Mutating a Minibinder Against a DUF2442 Protein

The target is a bacterial DUF2442 domain-containing protein, and its sequence as used here is: MIDVEVTDDELIVGLADGRVISAPLLWFPRLSYGTVAERNNFVIQRTSIHWPDLDEDIGVETLLLGRGLGERPESFQRWLEQRNKIYA

The starting design is a helical minibinder of 94 residues: SLENLSADELADLIINGNLSREEKRKVLEVLIDKIAPINPGYALAYAVKLASIAGDKDVAEILVELMKEKFPNLKDEEDRKIKEKAIKYIEKSQ

Co-folded model of the target and the binder:
Amino acid sequence: MIDVEVTDDELIVGLADGRVISAPLLWFPRLSYGTVAERNNFVIQRTSIHWPDLDEDIGVETLLLGRGLGERPESFQRWLEQRNKIYA
Amino acid sequence: SLENLSADELADLIINGNLSREEKRKVLEVLIDKIAPINPGYALAYAVKLASIAGDKDVAEILVELMKEKFPNLKDEEDRKIKEKAIKYIEKSQ
């Protein structure tokens, strides 16, 4: 069973095999720019976590391996601009 | 030249290259200068993840120096918060 907590500083995930892993929230810019409500609105899937309000998916494998620099800067900026239009 | 490389290609030089401290600083300066105009907060977050993956004391020290030099007066409150967290995280990881 996956257990998920999002704090202001960390994404914390409990795995079905008993491991607990955490990563800095800064590794996930969409979560970092999200509100507390958006961060807490997640769906736990078999191998990933989905945040519908942020259109973000984080795989357990990504957290375990810790490699890859993630979303391209231009992709993030397009997302942020669309988000800012909604909140304007 | 370095300016023609993508952010990911510059990051790969840091992670996998055999660079001197001076070369690391040059690459990291170009990398930050490439991302910062798109979004300063994202550049800071990208630097944190790069420091984590590289696991390199020189990279961590240079990134903290560059964060202070290139973002001395961020006007956006979220960008200022991200800078503070980024520096704290990198220094804690030392």

The site on the target includes one helical patch with L26, W27, P29, S32 and Y33, and another with P73, E74, F76 and Q77. It also takes in P24 on a strand, the loop from G66 to R72, and the acidic loop residues D8 and D9. Nothing here has been measured in the laboratory: all structures and effects on binding are computed.

Each trial mutates the template, meaning the best design so far.

Problem. Binder K49 sits in helix 3. What happens when K49E reverses its charge?

Solution. Predicted binding is reduced. The lysine lies against target W27 and L69 and hydrogen-bonds to the backbone of G68. Glutamate is shorter and cannot donate that bond, which may explain the loss, although the mutant's placement is too uncertain to describe its contacts.

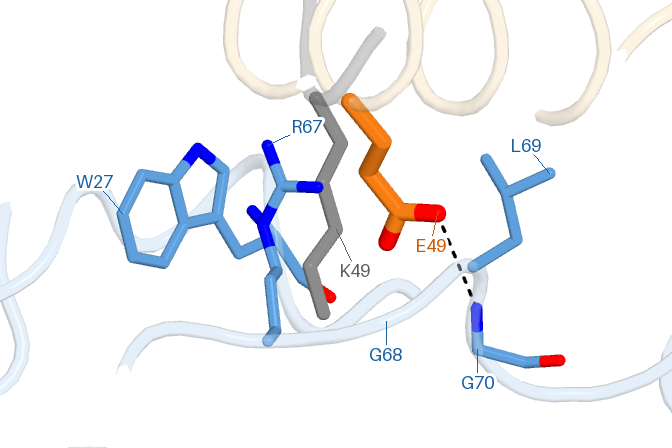
K49E beside target W27 and R67 to G70, with the old side chain gray, the new one orange and target residues blue. Throughout, dashed lines are the polar contacts of just the one model drawn; the discussion ignores those that don't recur across predictions.

Problem. What does A45M, a longer nonpolar side chain in helix 3, do?

Solution. It ranks far higher and becomes the template. Alanine hardly reaches target L26 and P29, whereas methionine rests against both and against Y33, probably filling a hydrophobic gap. Elsewhere, binder S52 gains a hydrogen bond to target W27, while binder I82 loses contact with L26.

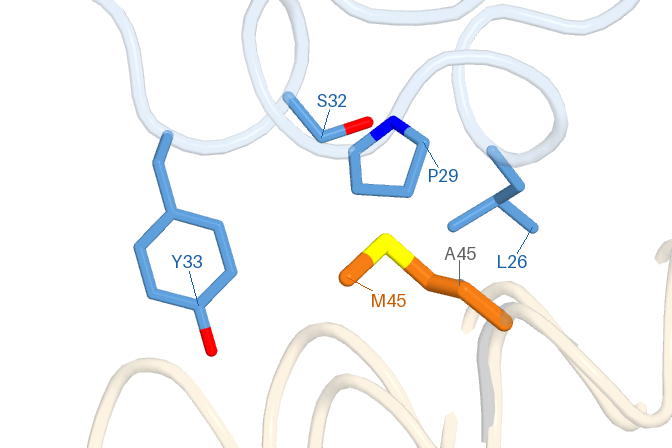
A45M with target L26, P29, S32 and Y33.

Problem. How does I38K, which puts a positive charge in helix 2, fare?

Solution. It is predicted to be harmful. Isoleucine contacts target P73, E74 and Q77; lysine only grazes Q77, and neighboring binder N39 loses its hydrogen bond to that residue. A close fit seems to matter more here than a charge complementary to E74.

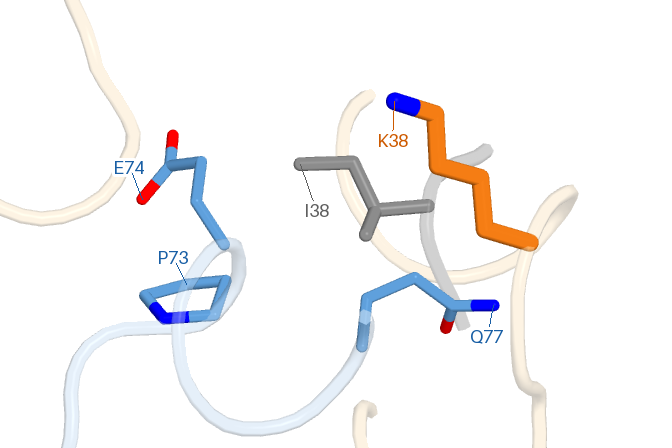
I38K with target P73, E74 and Q77.

Problem. What follows when G41A adds a methyl group in helix 3?

Solution. Predicted binding is essentially unchanged, and the template keeps glycine. Alanine meets target Y33, which glycine scarcely touches, but binder I82 loses its contact with the same ring. The two effects may cancel.

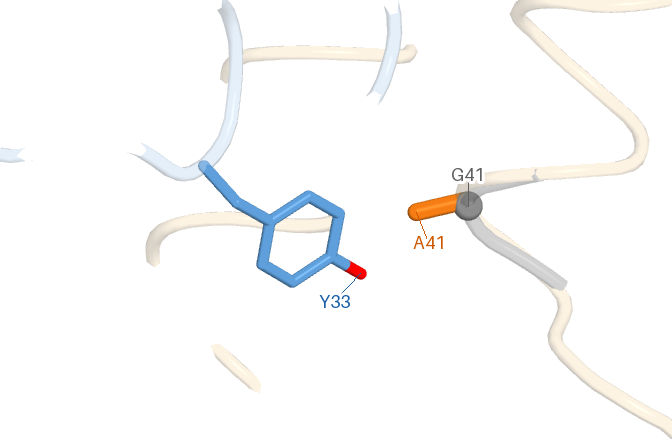
G41A with target Y33.

Problem. And G41Y, with an aromatic ring at that position?

Solution. It ranks far lower. Tyrosine also contacts target Y33, while the hydrogen bond from binder S52 to target W27 disappears. These contacts do not account for so large a drop; perhaps a space that accepts a methyl group is crowded by a ring.

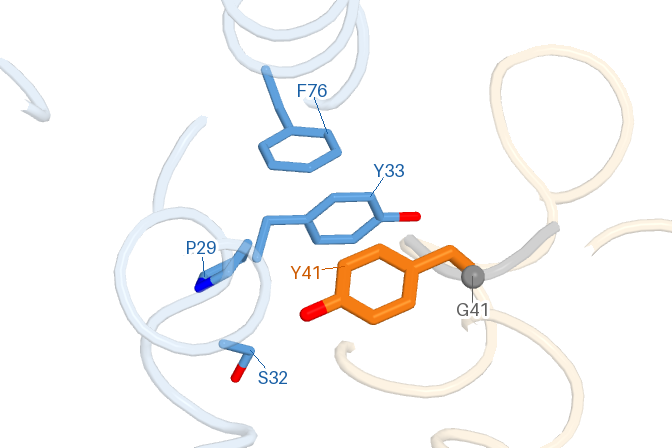
G41Y with target P29, S32, Y33 and F76.

Problem. What does I35F, an aromatic replacement in helix 2, change?

Solution. It is predicted to be harmless, but brings no gain and is not kept. Either side chain rests on target P73, so the ring appears to do the job isoleucine already does.

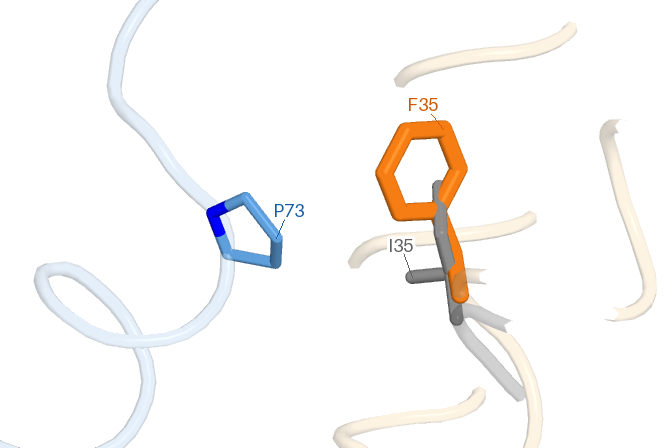
I35F with target P73.

Problem. What is the effect of E78Q, which removes a charge from helix 5?

Solution. Predicted binding is improved, and the mutation joins A45M in the template. Glutamate only brushes target S32 and Y33. Glutamine hydrogen-bonds to the S32 backbone and lies against Y33. Its amide can donate a hydrogen bond where a carboxylate cannot, a plausible source of the gain.

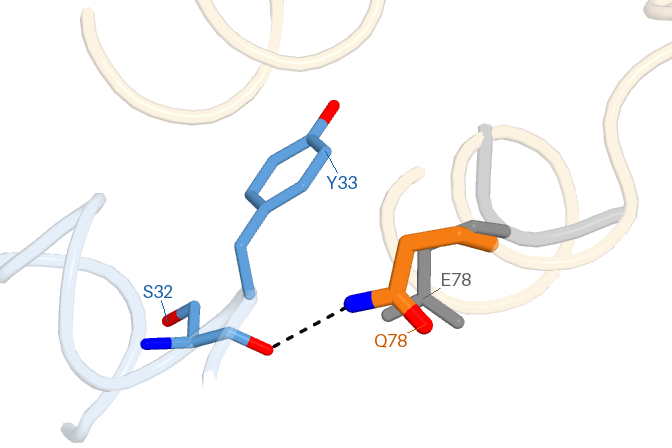
E78Q with target S32 and Y33.

Problem. How does V48S, a small polar replacement in helix 3, compare?

Solution. It ranks about level, and valine stays. Serine gives up most of valine's contact with target L26, but binder I82 and Y89 now reach that leucine and may compensate.

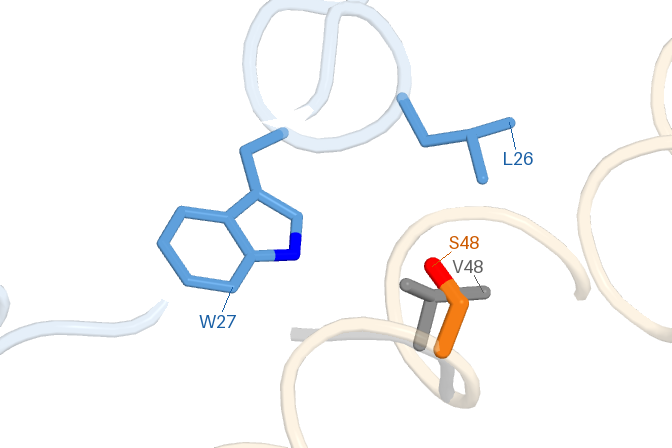
V48S with target L26 and W27.

Problem. What happens when Y46R trades a ring in helix 3 for a long, charged side chain?

Solution. Predicted binding is about unchanged, so tyrosine remains. Arginine keeps the contact with target L69, adds P29, and hydrogen-bonds to the backbones of W27 and L69. However, binder N39 and D79 both lose hydrogen bonds to target Y33, possibly offsetting the local gains.

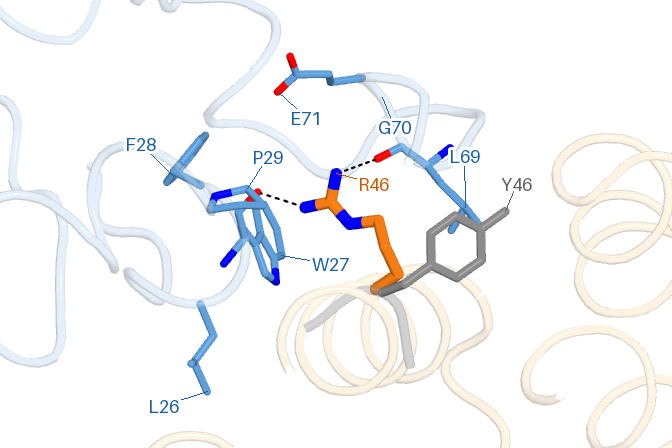
Y46R with target L26 to P29 and L69 to E71.

Problem. Returning to helix 5, what does Q78F do?

Solution. It ranks about the same and is not adopted. Phenylalanine lies against target S32 and Y33 but cannot make glutamine's backbone hydrogen bond. That bond therefore seems replaceable by contact from a larger nonpolar surface.

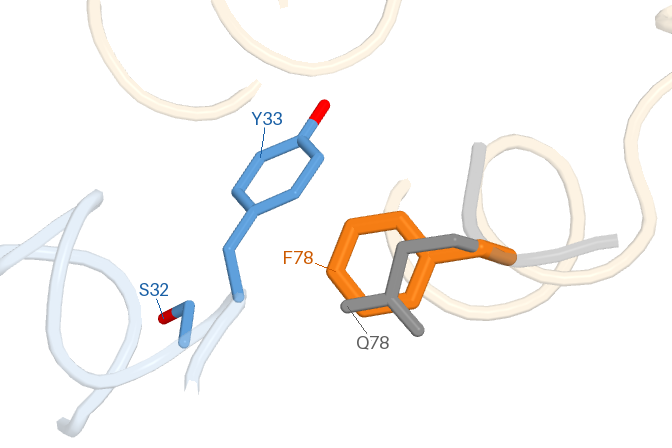
Q78F with target S32 and Y33.

Problem. How does I35F fare now that the template carries E78Q?

Solution. Again it is predicted to be harmless, with no gain, and isoleucine stays. Contact with target P73 persists. A new salt bridge between binder D8 and target R72 comes with lost hydrogen bonds to target Q77 and W27.

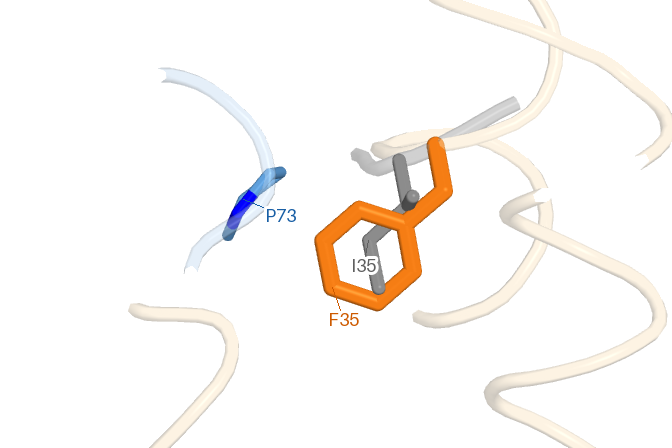
I35F on the later template, with target P73.

Problem. What about I38Q, polar but uncharged, in helix 2?

Solution. The mutant is predicted to bind worse. Glutamine only skims target P73, E74 and Q77, where isoleucine fits closely, and binder N39 again loses its bond to Q77. Together with I38K, this suggests that the position prefers a branched hydrophobic side chain to a flexible polar one.

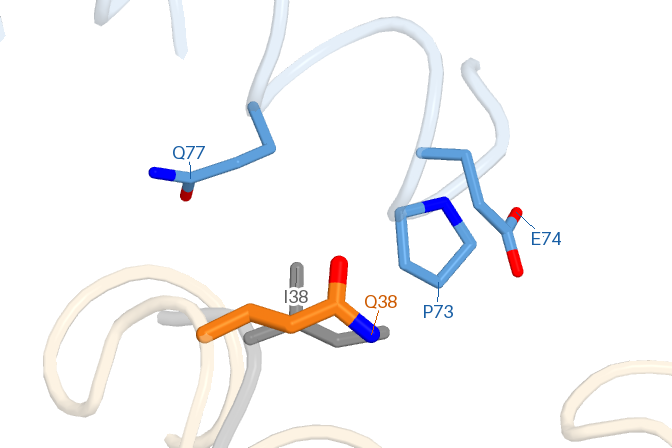
I38Q with target P73, E74 and Q77.

Problem. What comes of Y89M, exchanging a ring in helix 5 for a flexible chain?

Solution. It ranks lower. Methionine retains tyrosine's contact with target P24 and adds L26, but binder K85 loses L26 and binder S52 loses its bond to W27. A flat ring may suit the proline better.

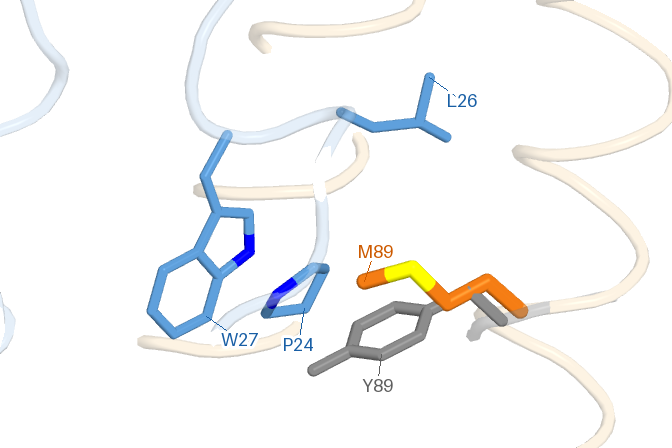
Y89M with target P24, L26 and W27.

Problem. How does the design respond to Y42E in helix 3?

Solution. Predicted binding is greatly reduced. Tyrosine spans both helical patches, touching target P29, P73 and F76, and hydrogen-bonds to the E71 backbone. Glutamate keeps only P73 and F76, and binder I38 and N39 lose contacts too. Placing a charge among these nonpolar rings probably adds to the cost.

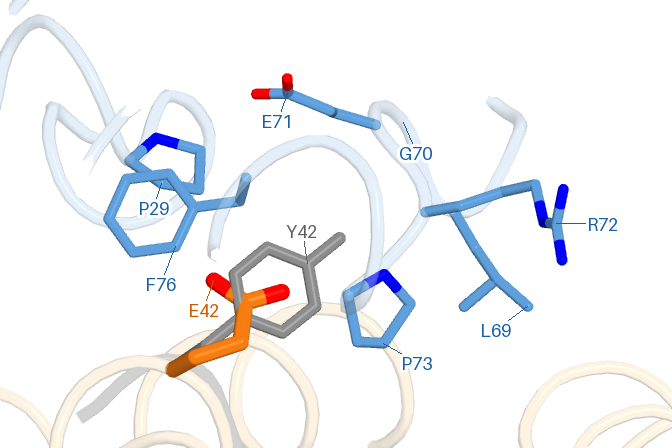
Y42E with target P29, L69 to P73, and F76.

Problem. What does I82V, one carbon shorter in helix 5, do?

Solution. It is predicted to be helpful and enters the template. Both side chains contact target Y33, so the local contact does not explain the gain. Binder N39 and M45 now reach target F76, and binder Y42 lies against E71, although N39 loses its bond to Y33. The smaller residue may let the interface settle differently.

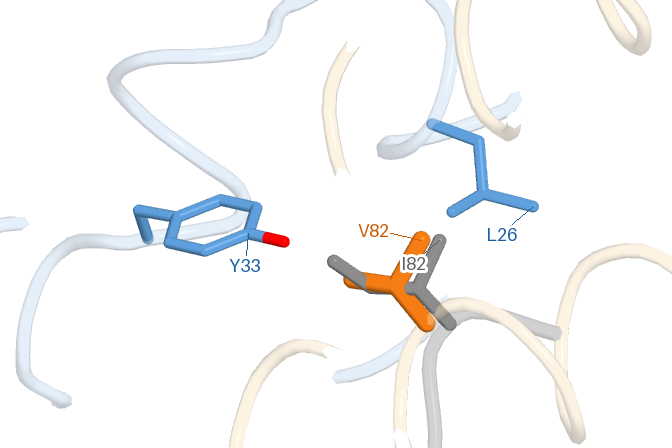
I82V with target L26 and Y33.

Problem. What happens when A11E places an acid in helix 1?

Solution. It ranks about level and is not carried forward. Alanine only just reaches target L69, and glutamate finds no lasting partner, as might be expected at the edge of an interface.

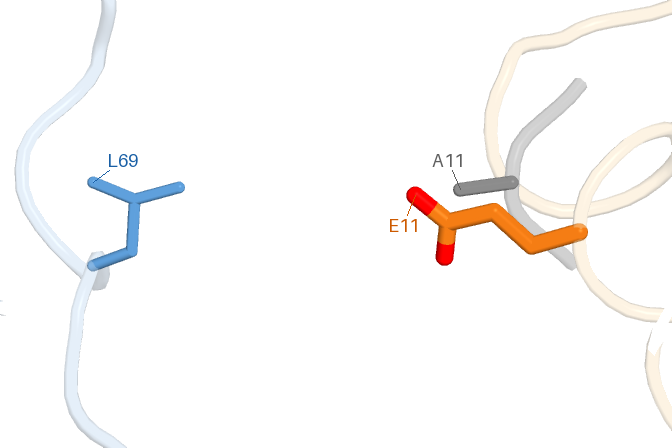
A11E with target L69.

The best design is A45M/E78Q/I82V, which ranks far higher than the start and has a confidently predicted interface. Its sequence is: SLENLSADELADLIINGNLSREEKRKVLEVLIDKIAPINPGYALMYAVKLASIAGDKDVAEILVELMKEKFPNLKDEQDRKVKEKAIKYIEKSQ

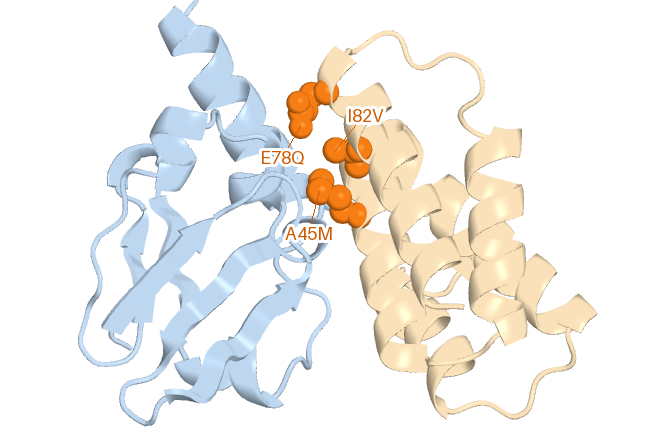
The final complex, with the target pale blue, the binder pale orange and the A45M/E78Q/I82V side chains as orange spheres.

What, then, does this target want? The predictions favor a largely hydrophobic face on binder helix 3, with tyrosine at 42 and methionine at 45 bridging target P29 and F76, and lysine at 49 reaching W27, L69 and the G68 backbone. Around that center, they favor a branched hydrophobic residue at binder position 38 against target P73, and tyrosine at 89 against P24. Beside target Y33, they prefer valine to isoleucine at binder position 82, and an uncharged glutamine or phenylalanine at 78.

Binder positions 11, 35, 46 and 48 tolerate the replacements tried. The predictions argue against glutamate at 42 or 49, lysine or glutamine at 38, methionine at 89, and a bulky ring at 41, where glycine or alanine fits.